Target, WG repeat-containing protein: MDSTNWVFVDKEMNIISEEYEDVQPFNEGYAAVKKNNLWGYIDTTFQVKISYKYDQCSSFKNGLASFEIRGGKSLIIEGYINKKGEVVWQKEYSNWQ

Starting nanobody binder, numbered sequentially along its chain: QVQLVESGGGLVQAGGSLRLSCAASGYISSTTYMGWFRQAPGKEREGVAAMGLSSGGPLYADSVKGRFTISRDKGKNTVYLQMDSLKPEDTATYYCAALGRIPYALIVKHWGQGTQVTVSS

Predicted complex (target, then binder):
């Protein structure tokens, strides 16, 4: 019920992060976190390293993560980013369904 | 799907004691921590204590060390918070939480509805 209240806590019981709507496991030093219905990535110090802008995304594997951005009802951009958030490759197409 | 049921809150005079309990229903992983957070009116929610249901020793906020003790009933997915030497500043709504263990931290996954603790002077 309370999926919008994900928060990280340290071993002294301090709250050390923002509240997230959803969180994926850490992989390769990054975790995808969701806020305002968009995904971004935090590092192991719980600082946002790749800003919230993706409608869908994957964990990092081999230095890359896949992403999807919906630019409206029919426009989809999908591709891969590196750990700096730079697009390595992307494709744009319309979702006419 | 996981529900957390708190009990044990109430009104107590400063210096007194209360014992909170929280039981989880539904599936709970053996790596789960359970614990307590609190929020006083006009303040941000803060951690109090947590403990692993199978392993993982107790964790305490600095403000409650030596006064509060968390314990567990291994077979029942239940934690207890014994609160001794209560102070008016301990007045808050106390929320049970279920937390997952991840590298470098714990992450709250589920919250209870809260139980009120009021400590009068």
């Amino acid at each position: 019920m309370d999926s919008t209240n994900w928060v990280f806590v340290d071993k002294e019981m301090n709250i050390i992060s923002e509240e997230y709507e959803d969180v994926q496991p850490f992989n390769e030093g990054y975790a995808a976190v969701k806020k305002n219905n968009l995904w971004g990535y935090i590092d192991t110090t719980f600082q946002v390293k790749i800003s919230y802008k993706y409608d869908q995304c994957s964990s990092f594997k081999n230095g890359l993560a896949s992403f999807e951005i919906r630019g409206g009802k029919s426009l989809i951009i999908e591709g891969y980013i590196n750990k700096k958030g730079e697009v390595v490759w992307q494709k744009e197409y319309s979702n006419w369904q | 799907q996981v529900q957390l049921v708190e009990s044990g809150g109430g009104l107590v005079q400063a210096g007194g004691s209360l014992r909170l309990s929280c039981a989880a229903s539904g599936y709970i992983s053996s790596t789960t921590y359970m614990g307590w957070f609190r929020q006083a009116p006009g303040k941000e929610r803060e951690g109090v204590a947590a403990m692993g249901l199978s392993s993982g020793g107790p964790l305490y906020a600095d403000s409650v060390k030596g006064r509060f003790t968390i314990s567990r009933d291994k077979g029942k997915n239940t934690v207890y918070l014994q609160m001794d030497s209560l102070k008016p500043e301990d007045t808050a709504t106390y929320y049970c939480a279920a937390l997952g263990r991840i590298p470098y931290a714990l992450i709250v996954k589920h919250w209870g509805q809260g139980t009120q603790v009021t400590v009068s002077s």

All structures and binding outcomes here are computed predictions, not measurements.

## Mutant 1

Do the binder edits I107->V and K109->F, both in CDR3, hurt binding?

Result: No, they are predicted to help, and this becomes the running best. The shorter V107 keeps target W6 and F8 but gives up V23, and binder L99 loses target V9. F109 replaces lysine against target W6, where ring-on-ring packing may be the advantage, though neither edit is tested alone.

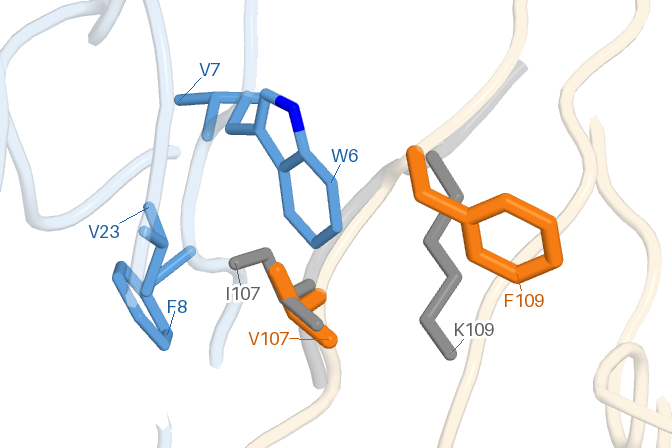
I107->V and K109->F near target W6, F8 and V23, with old side chains gray, new ones orange and target residues blue. Only one of the repeated predictions is pictured each time, with dashes for its possible hydrogen bonds; the description keeps to bonds found in a majority of the models.

## Mutant 2

With A50->M in CDR2 and H110->R in CDR3, would the binder hold the target more firmly?

Result: No, less firmly in the prediction, so both are dropped. M50 meets target M13 as alanine does, while R110 gains only a glancing contact with target S3 and T4. Binder W111 adds a backbone hydrogen bond to target S3, but binder F37 and L59 lose target M13 and K11, respectively. The longer M50 may crowd its neighbours.

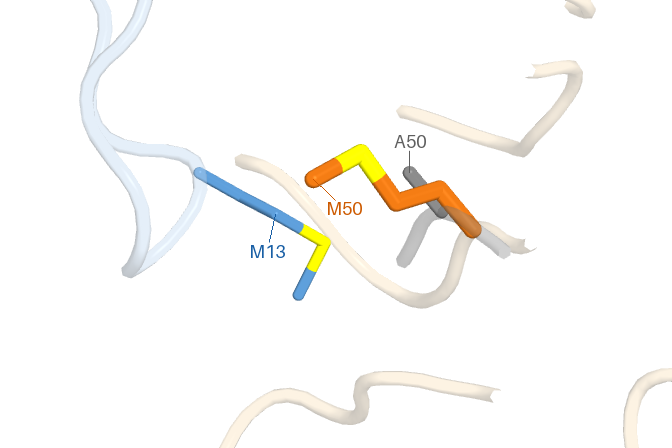
A50->M beside target M13.

## Mutant 3

What is the expected outcome of A50->V, V107->P and F109->V?

Result: Probably much weaker binding, and the running best stands. The binder cannot be placed reliably, so its new contacts are unknown. The replaced residues lie against target M13, W6 and F8; proline may distort that stretch of CDR3, but any of the three could contribute.

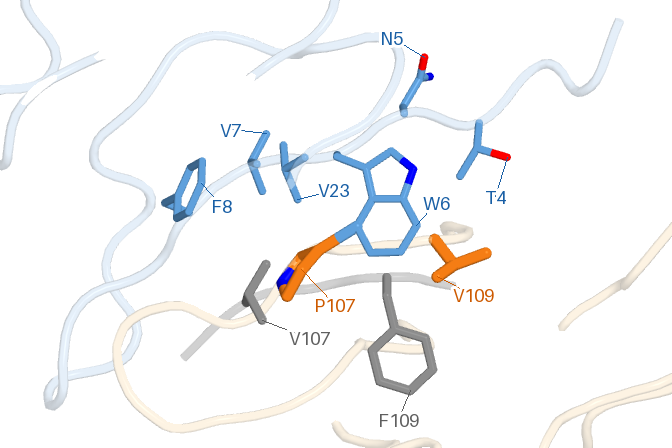
V107->P and F109->V with target W6, V7 and F8.

## Mutant 4

Suppose L59->R goes into CDR2, and I102->L and L106->F into CDR3. Is that an upgrade?

Result: No, it is predicted to be a wash, and none is kept. L102 retains target F8 and F26. F106 keeps the backbone hydrogen bond to target V9 and adds contact with K11. R59 still touches target K11 and M13, but its positive charge near that lysine may cancel any benefit.

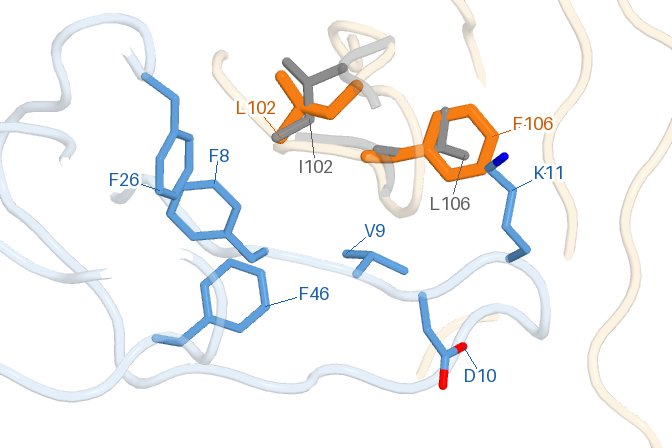
L106->F and I102->L near target F8, V9, K11 and F26.

## Mutant 5

Is the CDR3 pair I102->W and A105->V a gain, a loss or neutral?

Result: A predicted gain, and the new running best. W102 keeps target F8 and trades F26 for V23, Q24 and P25. Where A105 only grazes the target, V105 rests on its F8. Either larger side chain could help by burying more nonpolar surface.

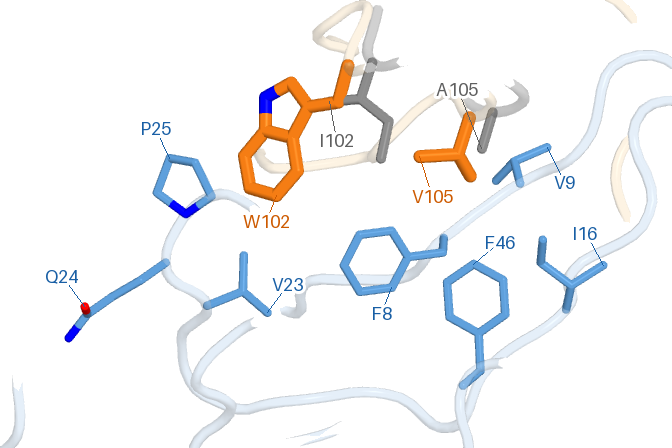
I102->W and A105->V near target F8, V23, Q24 and P25.

## Mutant 6

Does F109->P hurt binding?

Result: Yes, predicted binding falls sharply, so F109 stays. Proline still touches target W6, while binder L106 gains packing against target V9 and binder L59 loses target K11. Proline offers less surface than phenylalanine and may strain the backbone next to binder V108, which hydrogen-bonds to target V7.

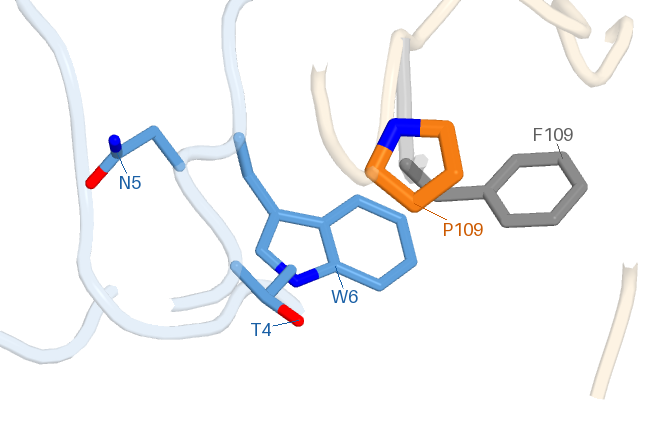
F109->P beside target T4, N5 and W6.

## Mutant 7

Would W102->N give the binder a firmer hold?

Result: No, the modelled hold is about as firm, and W102 stays. Asparagine keeps target F8 and P25, loses V23, and hydrogen-bonds to the target backbone at Q24 and F26. These polar bonds appear to make up for the missing ring.

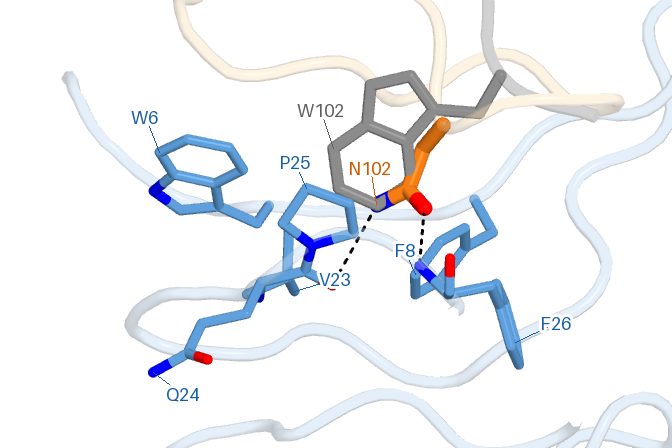
W102->N near target F8, Q24, P25 and F26.

## Mutant 8

What should be expected from V105->T and V107->I?

Result: Probably diminished binding, so neither is kept. I107 regains target V23, but T105 only brushes target F8, against which valine sits snugly. A hydroxyl in place of a methyl may suit this nonpolar patch poorly, though the bulkier I107 could share the blame.

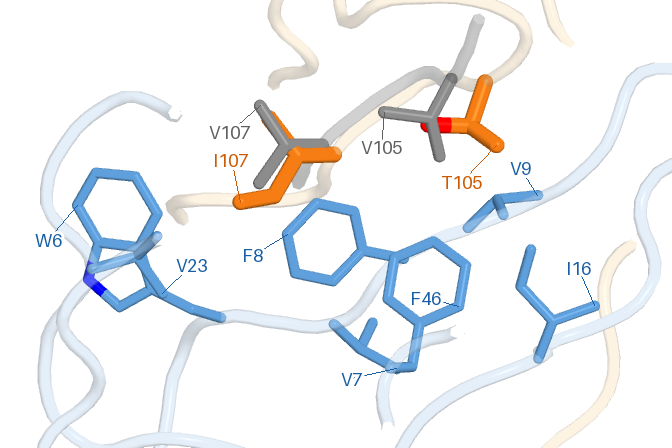
V107->I and V105->T near target W6, F8 and V23.

## Mutant 9

Suppose CDR3 receives G100->K. Would that be an upgrade?

Result: Yes, a predicted upgrade, and it joins the running best. Glycine has no lasting target contact, whereas K100 lies against target W6, which binder V107 releases. Lysine's long, positively charged side chain plausibly suits the electron-rich indole ring.

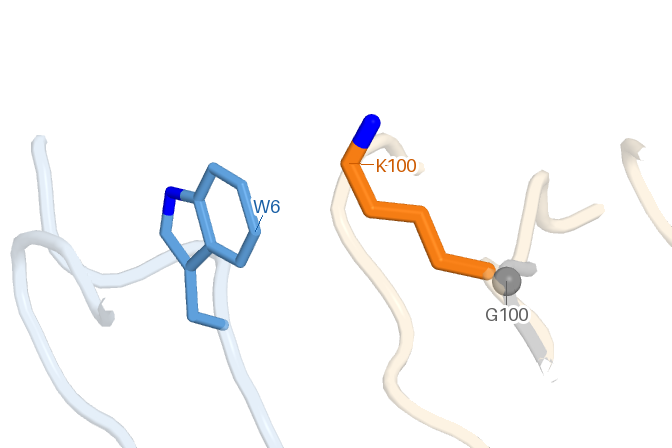
G100->K beside target W6.

## Mutant 10

Do A50->R, W102->R and F109->M amount to a gain, a loss or no change?

Result: A large predicted loss, and all are discarded. No dependable binding arrangement emerges to explain it. Charges at positions that previously meet the nonpolar target residues M13 and F8 may be costly, as may removing the ring beside target W6.

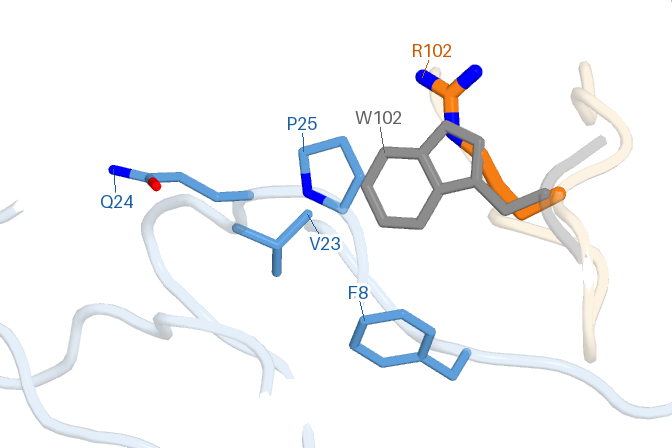
W102->R with target F8, V23, Q24 and P25.

## Mutant 11

Does T31->V in CDR1, together with W102->N, hurt binding?

Result: No, predicted binding is essentially unchanged, and the running best stands. Neither residue at position 31 steadily touches the target. N102 again exchanges broad packing for polar bonding, keeping target F8 and P25 and hydrogen-bonding to the backbone of F26.

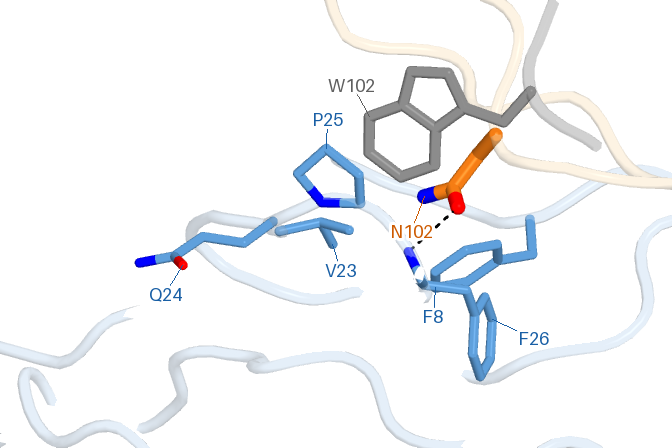
W102->N beside target F8, P25 and F26.

## Mutant 12

Would L59->M with the CDR3 edits V108->N and F109->W tighten the binder's hold?

Result: No, the predicted hold is far weaker, so none is kept. All three retain their target partners: K11 and M13 for M59, V7 for N108, and W6 for W109. Binder W111, however, loses its hydrogen bond to the backbone of target N5. A polar amide against target V7, or an oversized ring at binder position 109, may be responsible.

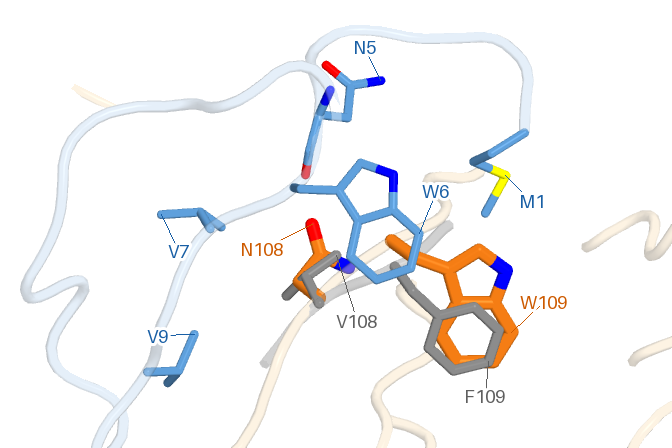
V108->N and F109->W near target N5, W6 and V7.

## Mutant 13

What is the expected outcome of R101->W, W102->N and Y104->D in CDR3?

Result: Probably improved binding, and all three enter the running best. Unlike arginine, W101 packs against target K11. N102 bonds to the target backbone at Q24 and F26, while position 104 still has no steady contact. Binder P103 and V105 now reach target F26, and binder V107 regains target W6. Since W102->N alone is neutral earlier, the gain likely needs at least one of the other edits.

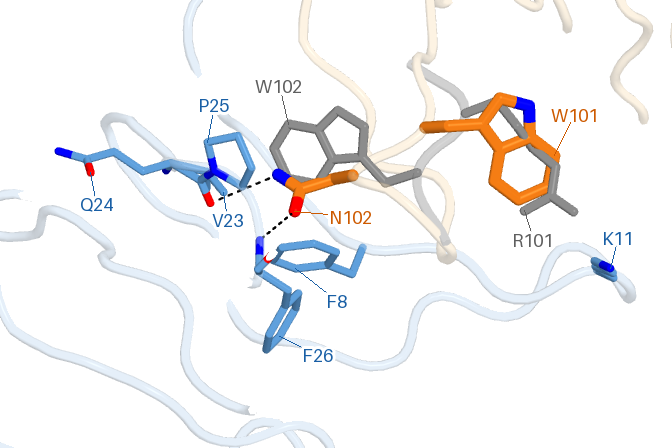
W102->N and R101->W near target F8, K11, Q24 and F26.

## Mutant 14

Suppose F109->I is swapped in. Is that an upgrade?

Result: No, a predicted downgrade, so F109 stays. Isoleucine still meets target W6 and binder L106 adds packing against target V9, but binder W111 loses target V7. Hydrophobicity alone seems insufficient here; a flat ring may fit better than a branched chain.

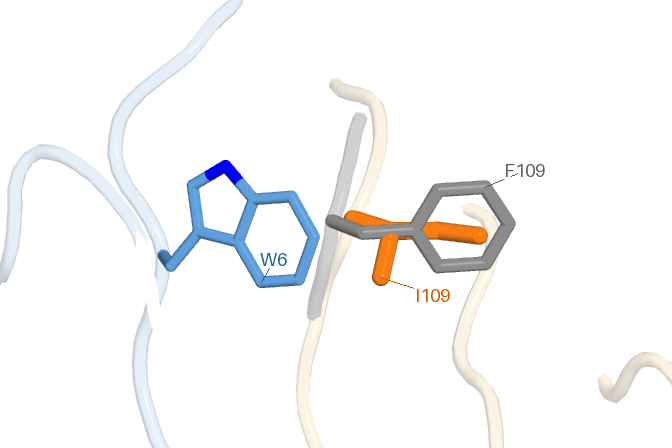
F109->I beside target W6.

## Mutant 15

Is P103->G in CDR3 a gain, a loss or neutral?

Result: Neutral in the prediction, and P103 stays. Binder positions 103 and 105 both lose target F26, and binder V107 loses target V7, while V105 picks up target I16. Proline's contact therefore appears dispensable, or is offset by the new one.

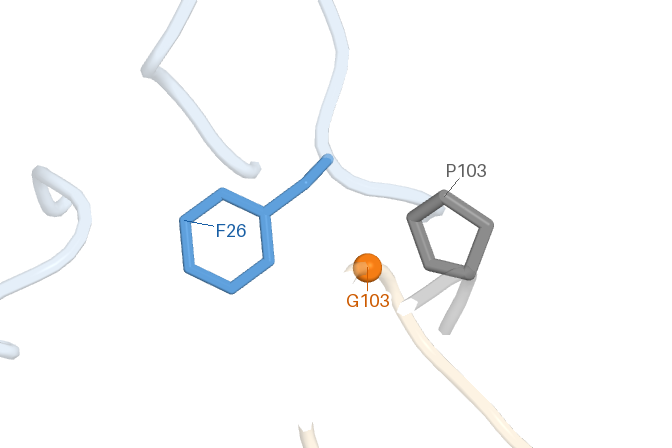
P103->G beside target F26.

## Mutant 16

Do W101->Y, N102->A and P103->L hurt binding?

Result: Yes, predicted binding suffers, and they are dropped. Y101 and L103 preserve contact with target K11 and F26, respectively. A102 keeps target F8 but loses P25 and both hydrogen bonds, a plausible cause. Binder V105 also exchanges target F8 and F26 for I16, and binder V107 loses target V7.

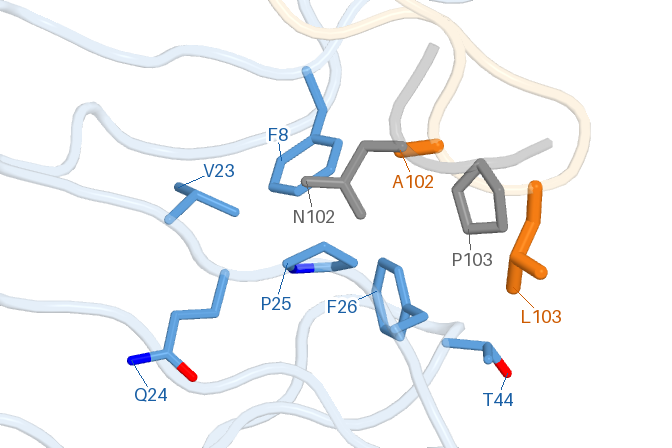
N102->A and P103->L near target F8, Q24, P25 and F26.

## Mutant 17

With N102->T, would the binder hold on more firmly?

Result: No, it is predicted to hold far less firmly, so N102 stays. Threonine keeps only target P25, losing F8 and both hydrogen bonds. Binder P103 and V105 also lose target F26, and binder V107 loses target V7. Though polar, the short, branched threonine apparently cannot reproduce the amide's reach.

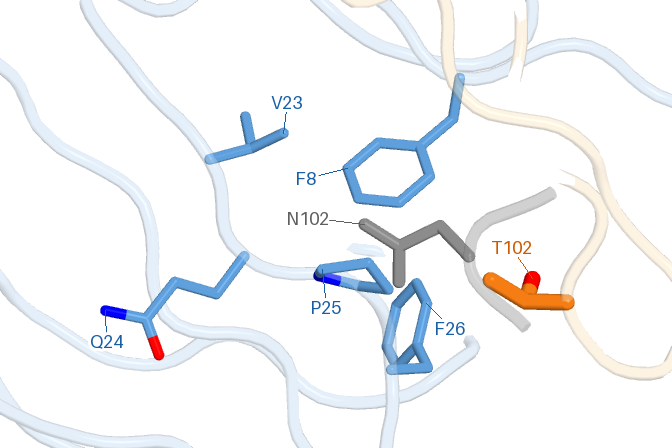
N102->T near target F8, Q24, P25 and F26.

## Mutant 18

What is expected from V105->M, L106->Y and H110->Q in CDR3?

Result: Probably diminished binding, and the running best stands. All three keep their contacts, Y106 adds target K11, and binder V107 adds target V23. Yet binder N102 loses target F8 and its bond to Q24, and binder P103 loses target F26. The added bulk may displace this part of the loop.

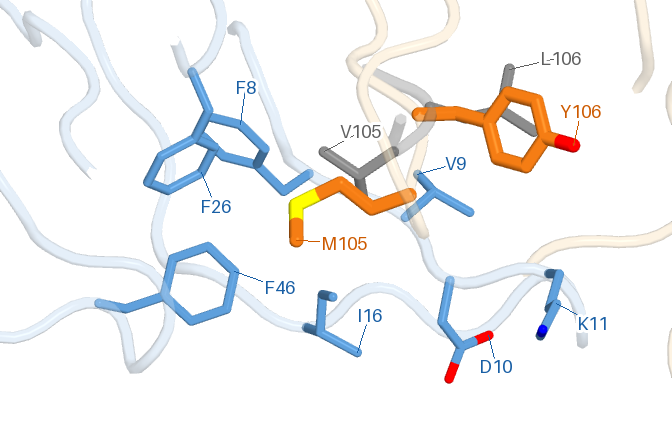
V105->M and L106->Y near target F8, V9, K11 and F26.

## What the target wants

The best design overall carries G100->K, R101->W, I102->N, Y104->D, A105->V, I107->V and K109->F, and is predicted to bind far better than the start.

Its sequence: QVQLVESGGGLVQAGGSLRLSCAASGYISSTTYMGWFRQAPGKEREGVAAMGLSSGGPLYADSVKGRFTISRDKGKNTVYLQMDSLKPEDTATYYCAALKWNPDVLVVFHWGQGTQVTVSS

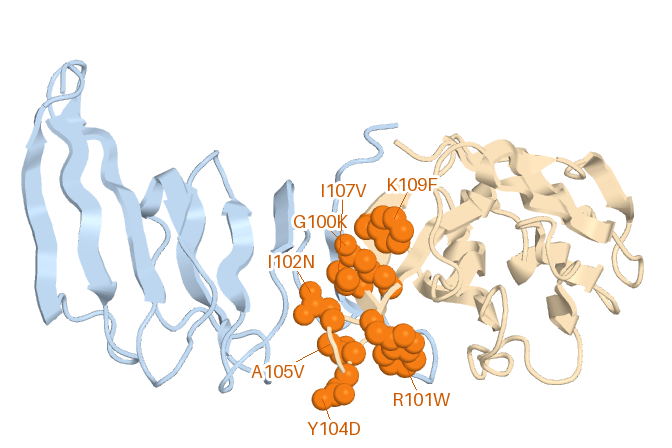
The final complex, with the target pale blue, the binder pale orange and the changed side chains as orange spheres.

The predictions favor a CDR3 that pairs its backbone at L106 and V108 with target V9 and V7 while covering the nearby aromatic rings. Target W6 is best served by lysine at binder position 100 and phenylalanine at 109, both supported by single edits. Position 102 suits an asparagine that bonds to the target backbone, with a broadly packing tryptophan about equal where compared. Valines at 105 and 107 against target F8, and tryptophan at 101 against target K11, are favored only as parts of combined edits. Outside CDR3, binder F37, A50 and L59 surround target M13, and binder W111 holds target N5 and V7.

The predictions disfavor proline or isoleucine at binder position 109 and threonine at 102. Less certainly, since these come with other edits, they also disfavor enlarging A50, polar residues at 105 or 108, and proline at 107.